A phenylalanine in a loop is the landmark of this site, a broad aromatic face with a tyrosine, a serine and a proline close by in sequence. It belongs to a cupin domain-containing protein from Chloroflexota, and around it lie strands and loops that mix greasy patches with several acidic side chains.

Target sequence: MNFKDVEPIQVREIKYEGKSLKVKGTTIRWLTHRGLGGEEYQHNHALRHFTIAPEGEVPVHSHKYTQIMYLLSGRALCTALSQDGKREEREIGPGDFIYNYSFEPHGMKNLSTTEPAVFLCCIDCVDDKENCVPTY

The binder is a 67-residue helical miniprotein. Starting binder sequence: GPEEDFDELIELIEEMLAAGLINEEQFKGLAMYARLLVNKLYEEGEFTLDEIKEIIRDQVENPQPNI

The predicted pose of the binder on its target:
Amino acid sequence: MNFKDVEPIQVREIKYEGKSLKVKGTTIRWLTHRGLGGEEYQHNHALRHFTIAPEGEVPVHSHKYTQIMYLLSGRALCTALSQDGKREEREIGPGDFIYNYSFEPHGMKNLSTTEPAVFLCCIDCVDDKENCVPTY
Amino acid sequence: GPEEDFDELIELIEEMLAAGLINEEQFKGLAMYARLLVNKLYEEGEFTLDEIKEIIRDQVENPQPNI
């Protein structure tokens, strides 16, 4: 199978801290998820193909599941926190990767006005049977 | 002040760890999240300390679904 055969899902908002935060220019293709295969398949992870359009943004947020992001193309500005809670921003390019531990606050901006930022994103499904099911 | 408020949040998260509601990795993430929220309280006037406690409890008890 090829990622181009998977229907993209527009991410419009995320719910965080009782608020709906706007997500700009972001689409996800769920390459693997709990709906694939029969009962014999164990879905401990889901792999997603993530695109942030020029000037797009996923605001800083947090979630229980862990994730790994690997930049395939483009450039992005990643937000993380230092140990004292200050926001730190780091520019990443193709071949760079990020591990976000459980509940770690993180965000991502595409600073390009012309090029998309494209990621693989792997999330865990452990501890939550409802996780790793595509949300439309 | 901010350090006293952060210490109260750490006490809450420590109670959750001791009760088996979270594990060590989750404790680390929640502590960083607590720091972020205290910074928002003092720098932006967002949330009260009680609201921050409820946000933390809700994250543990009612995890957000994936996007």

The phenylalanine is the target's Phe103. At the start, the binder's second helix carried most of the contact: Gln26 and Leu30 lay against Phe103, Tyr33 against the target's Tyr16, Glu17 and Ser62, and Leu36 against its Leu81 and Pro105. Further on, the binder's Lys40 paired with the target's Glu17, and the C-terminal tail reached the target's Ile14 and Trp30. Nothing here was measured: the structures were computed, and the effect of each mutation was inferred from how favorably a structure prediction model judged the interface.

The first mutant was Ile55→Val, in the binder's third helix. With it, the binder was predicted to rank alongside the incumbent, which stayed unchanged. Ile55 had rested on the target's Glu17, and Val55 did the same. The two side chains are both aliphatic and differ little in size, which probably explains the tie.

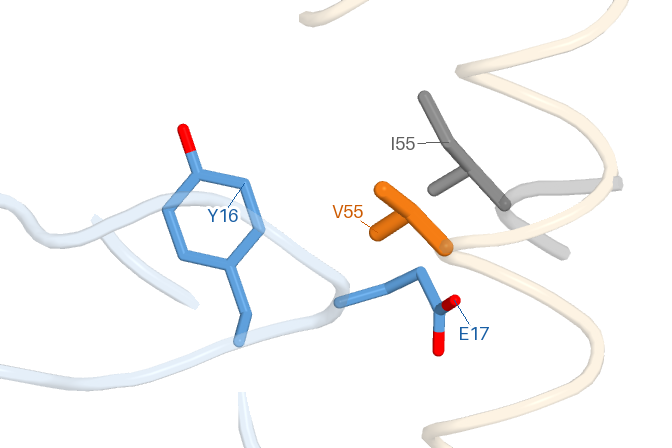
Close-up of Ile55→Val, old side chain in gray and new in orange, with the target's Tyr16 and Glu17 in blue. Each close-up shows one of several predicted models, with close polar atoms joined by dashes; the text counts only contacts that most of the models share.

Next came Leu30→Phe + Pro63→Tyr, one mutation in helix 2 and one in the C-terminal loop. For this pair, predicted binding to the target was lower, and the incumbent stood. Leu30 had covered the target's Phe103 and Pro63 its Lys64. The mutant's placement was too uncertain to read new contacts from. Both new side chains are bulkier, so crowding is a possible cause, but the two effects can't be separated.

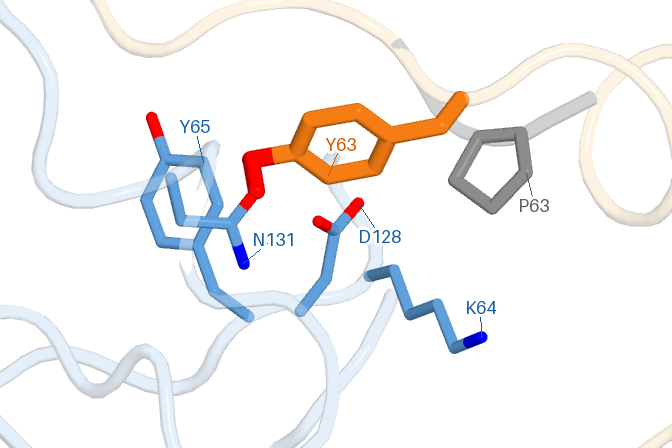
Close-up of Pro63→Tyr, with the target's Lys64, Tyr65, Asp128 and Asn131.

Arg35→Leu changed a helix 2 residue lying over the target's Asp84 and Gly85. My read on the prediction: probably no real difference, so arginine stayed. Leu35 covered the same two residues, while elsewhere a few contacts were lost, among them Glu25 on the target's Tyr101. Arginine had been making packing contacts here rather than a salt bridge, which may be why an uncharged chain could stand in.

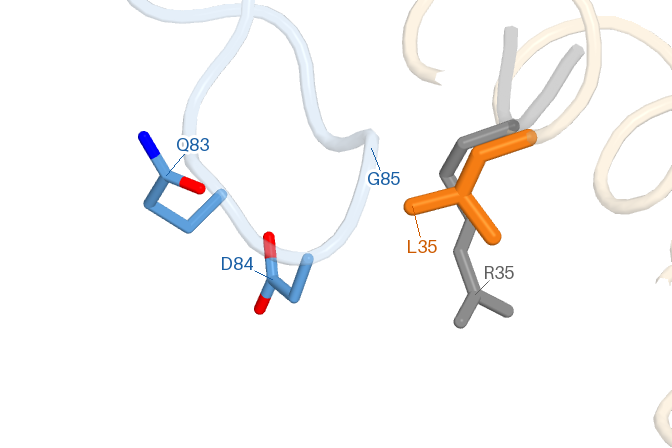
Close-up of Arg35→Leu, with the target's Gln83, Asp84 and Gly85.

Leu30→Ile returned to the position facing Phe103. Given this mutation, predicted binding stayed level, and the incumbent kept its leucine. Ile30 still packed against Phe103. The binder's Glu25 lost its contacts with the target's Tyr99 and Tyr101, while Tyr33 gained a hydrogen bond to the backbone of Glu17. Leucine and isoleucine are equally greasy and equal in size, so a small effect is unsurprising.

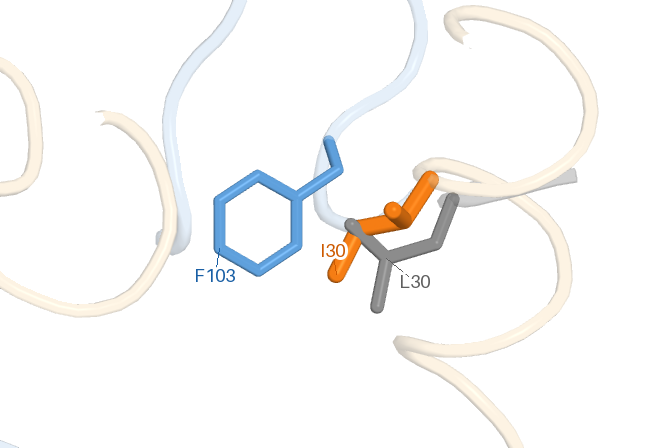
Close-up of Leu30→Ile, with the target's Phe103.

Leu30→Ala + Gln64→Arg paired that same helix position with one in the C-terminal loop. The binder was now predicted to bind the target far more readily, and both mutations were carried forward. The whole binder shifted. Ala30 still met Phe103, now joined there by the binder's Tyr33; Gln26 moved from Phe103 to the target's Lys64, and the backbone of Leu21 also hydrogen-bonded to Lys64. Arg64 made only slight contact with the target's Tyr65 and Asn131. The smaller alanine may have left room beside Phe103, but neither mutation was tried alone.

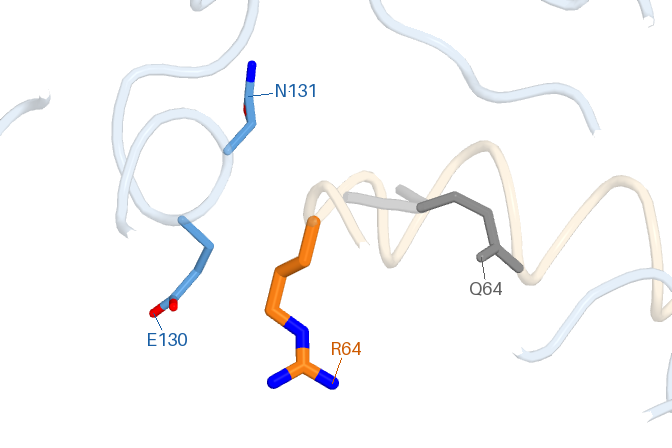
Close-up of Gln64→Arg, the old binder laid onto the new pose, with the target's Glu130 and Asn131.

Tyr33→Val + Leu37→Phe altered two helix 2 residues. When this mutant was modeled, the complex was predicted to be strongly destabilized, and the incumbent remained. Tyr33 had hydrogen-bonded to the target's Tyr16 and Glu17 while packing on Phe103 and Pro105; Leu37 had only grazed Glu17. No reliable placement emerged for the mutant. Valine has neither a hydroxyl nor an aromatic ring, a likely part of the loss, though Leu37→Phe may have contributed.

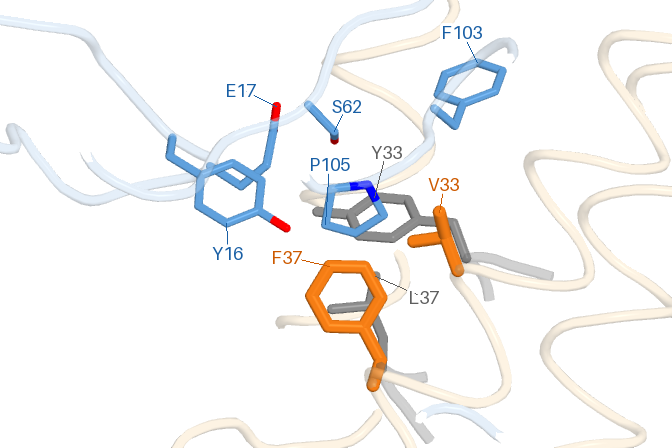
Close-up of Tyr33→Val + Leu37→Phe, with the target's Tyr16, Glu17, Ser62, Phe103 and Pro105.

Glu43→Lys sat near the end of helix 2, beside the target's Asp84. With it, the binder was predicted to rank above the incumbent, and Lys43 was carried forward. Both side chains only brushed Asp84 in the models, so the direct contacts say little. The likeliest reason is charge: an acid near an acid gave way to a base. Arg64 also gained contact with the target's Thr135.

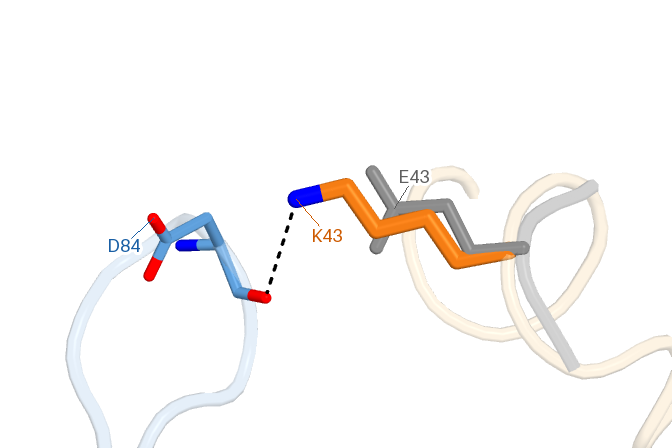
Close-up of Glu43→Lys, with the target's Asp84.

Gln26→Asp, in helix 2, faced the target's Lys64 and Ser102. For this mutant, predicted binding was far lower, and glutamine stayed. Asp26 hydrogen-bonded to Ser102 but gave up Lys64, and it came close to the target's Asp127. Repulsion between those two acids is the probable cause, and as a single mutation this one is cleanly assigned.

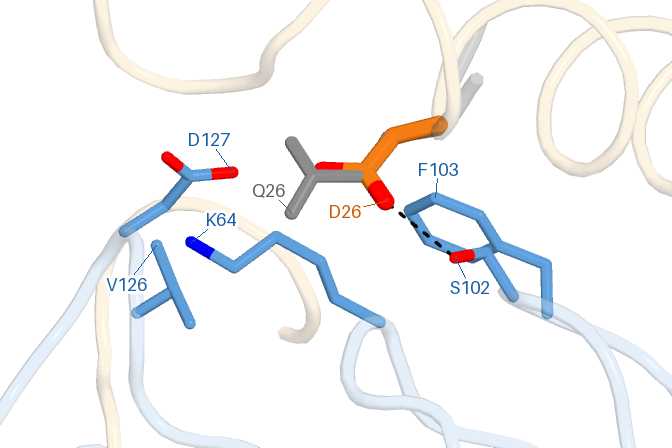
Close-up of Gln26→Asp, with the target's Lys64, Ser102, Phe103, Val126 and Asp127.

Leu21→Phe + Arg64→Met changed two loop residues. My read on the prediction: probably a large loss in affinity, so neither was kept. Residue 21 held its backbone hydrogen bond to the target's Lys64. Met64, however, left the target's Glu130 and Thr135 for Tyr16 and His61, and Pro63 let go of Lys64. Methionine has no positive charge to offer Glu130, which may have mattered, but Leu21→Phe can't be cleared.

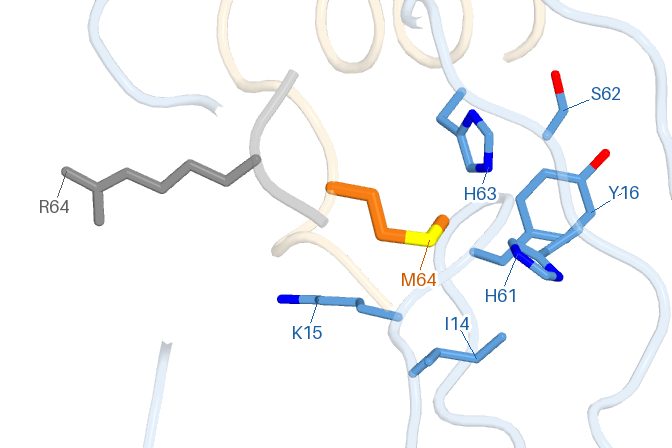
Close-up of Arg64→Met, the old binder laid onto the new pose, with the target's Ile14, Lys15, Tyr16, His61, Ser62 and His63.

Tyr33→Trp + Arg64→Lys + Pro65→Asn touched helix 2 and the tail together. Predicted binding dropped, and the incumbent stood. Trp33 kept Phe103 and a hydrogen bond to Tyr16 but lost Glu17 and Pro105. Lys64 found no lasting partner, and Asn65 traded the target's Trp30, Tyr65 and Asn131 for Lys15. Tryptophan lacks tyrosine's hydroxyl, which fits the lost hydrogen bond; the shares of the three mutations remain unknown.

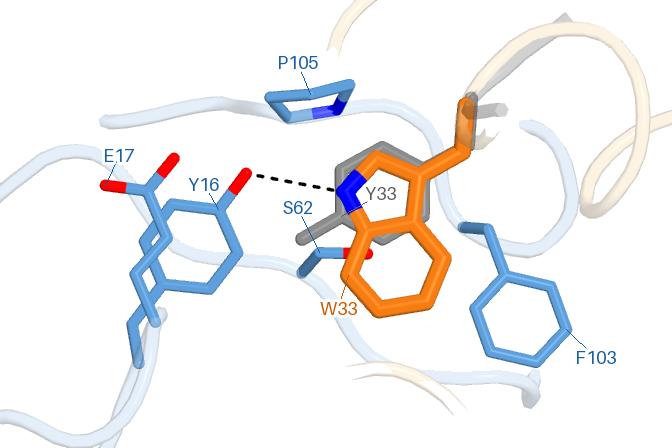
Close-up of Tyr33→Trp, with the target's Tyr16, Glu17, Ser62, Phe103 and Pro105.

Glu46→Met + Asn66→Tyr changed two loop positions. The binder was now predicted to bind the target less readily, and both were dropped. Glu46 had paired with the target's Lys19 while sitting uncomfortably near its Glu17; Met46 touched nothing consistently. Tyr66 stayed on Ile14, as Asn66 had, but Arg64 lost Thr135. These mixed changes don't clearly explain the result.

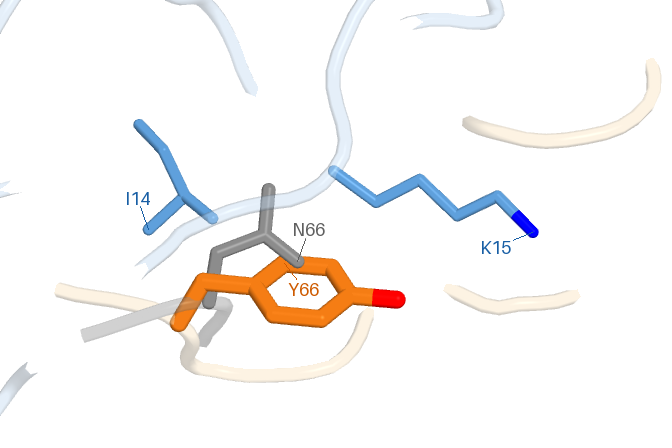
Close-up of Asn66→Tyr, with the target's Ile14 and Lys15.

Tyr33→Pro + Arg64→Ala again joined helix 2 to the tail. When this mutant was modeled, the complex was predicted to be strongly destabilized, leaving the incumbent in place. Pro33 kept Phe103 but lost Tyr16, Glu17 and Pro105, and Ala64 reached nothing steadily. Proline fits poorly inside a helix and cannot replace tyrosine's hydrogen bonds, a likely but unisolated cause.

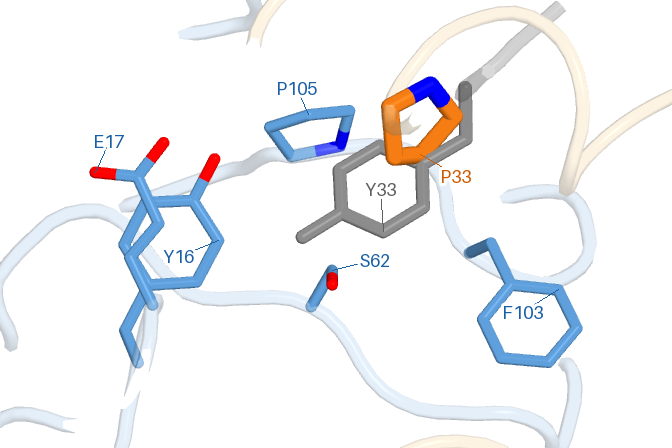
Close-up of Tyr33→Pro, with the target's Tyr16, Glu17, Ser62, Phe103 and Pro105.

Gly29→Pro + Ala30→His altered neighbors in helix 2. With both, the binder was predicted to rank far below the incumbent, which was retained. Gly29 had skimmed the target's Tyr101, Ser102 and Phe103, and Ala30 had packed on Phe103; the mutant had no dependable placement to compare. Both replacements are larger, so lost space near Phe103 is a reasonable guess.

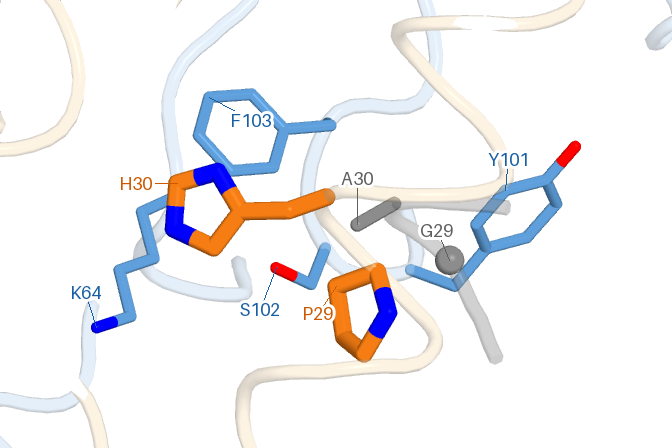
Close-up of Gly29→Pro + Ala30→His, with the target's Lys64, Tyr101, Ser102 and Phe103.

Leu36→Ile + Leu41→Lys + Glu44→Gln spread three mutations along helix 2. For this mutant, predicted binding was higher, and all three were carried forward. Ile36 packed on the target's Leu81, Gln83 and Pro105, where leucine had held only Leu81. Lys41 made no steady contact. Gln44, unlike Glu44, hydrogen-bonded to the backbone of Asp84 and Gly85, and Lys43 now packed on Asp84. Glu46 lost its salt bridge with Lys19. A neutral side chain probably suits the neighborhood of Asp84 better than an acid, but the gain belongs to the trio.

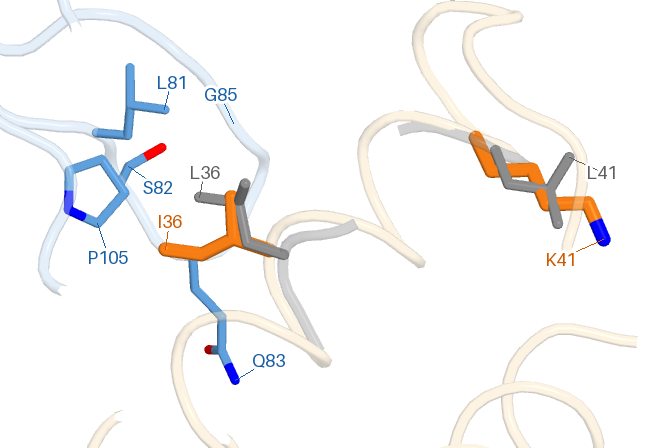
Close-up of Leu36→Ile + Leu41→Lys, with the target's Leu81, Ser82, Gln83, Gly85 and Pro105.

Leu21→Phe + Asn39→His + Lys43→Phe came next, one in a loop and two in helix 2. My read on the prediction: probably a loss in affinity, so the incumbent held. Phe21 kept the backbone hydrogen bond to Lys64, and His39 still engaged Asp84. Phe43 lost the salt bridge that Lys43 had made with Asp84, and phenylalanine has no charge to restore it. That is the plainest loss, though not an isolated one.

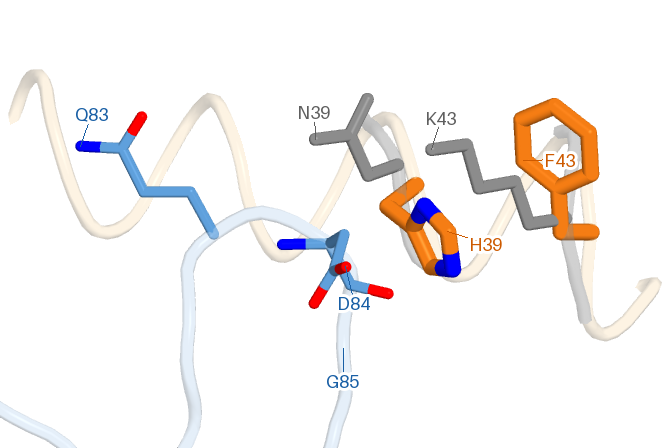
Close-up of Asn39→His + Lys43→Phe, with the target's Gln83, Asp84 and Gly85.

Gly29→Tyr + Phe47→Val + Asn66→Gln combined a helix 2 mutation with two in loops. Predicted binding dropped, and none was kept. Tyr29 packed on the target's Tyr101 and Ser102, and Gln66 added a hydrogen bond to the backbone of Lys15. Against that, Val47 lost Phe47's contact with Glu17, and Lys40 lost its salt bridge to the same residue. Valine's shorter reach may explain part of this.

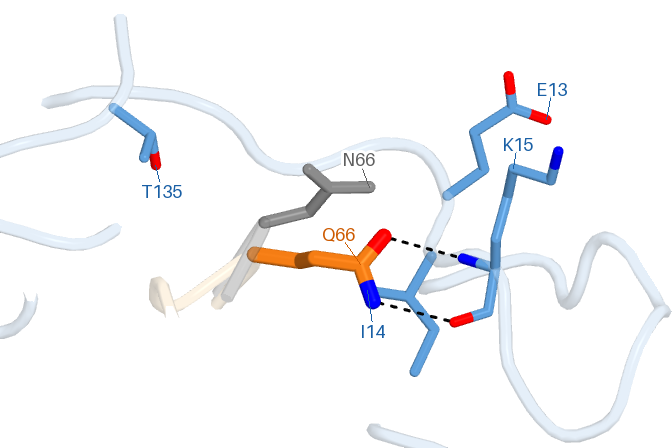
Close-up of Asn66→Gln, with the target's Glu13, Ile14, Lys15 and Thr135.

The overall best was therefore the mutant that added Ile36, Lys41 and Gln44 to Ala30, Lys43 and Arg64. It was predicted to bind far better than the starting design, with a confidently modeled interface. Final binder sequence: GPEEDFDELIELIEEMLAAGLINEEQFKGAAMYARILVNKKYKQGEFTLDEIKEIIRDQVENPRPNI

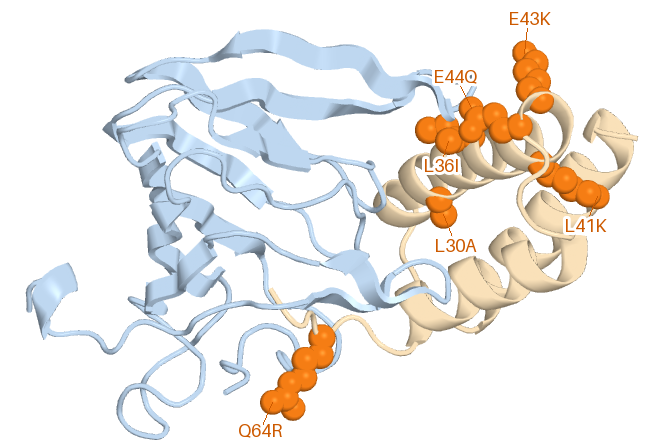
The whole final complex, target in pale blue and binder in pale orange, with the side chains that differ from the start as orange spheres.

For this target, the predictions favor a helix whose small residue at 30 faces Phe103. Alanine came with the largest gain, although Arg64 arrived alongside it. They favor tyrosine at 33, which both packs on Phe103 and hydrogen-bonds to Tyr16 and Glu17; valine, tryptophan and proline all came with losses, each in company. Near Asp84, lysine at 43 has the clearest support, and a neutral glutamine at 44 looks helpful. An aliphatic residue at 36 suits Leu81 and Pro105.

At 26, a neutral glutamine is favored, and an acid facing Asp127 is the clearest thing to avoid. In the tail, arginine at 64 is the best-supported choice, since methionine, lysine and alanine all appeared in weaker mutants, though never alone. Proline within helix 2 and added bulk at 30 are also best avoided, with the same caution about combined mutations. Position 55 tolerated valine, and position 35 tolerated leucine, but both were tested only before the binder shifted.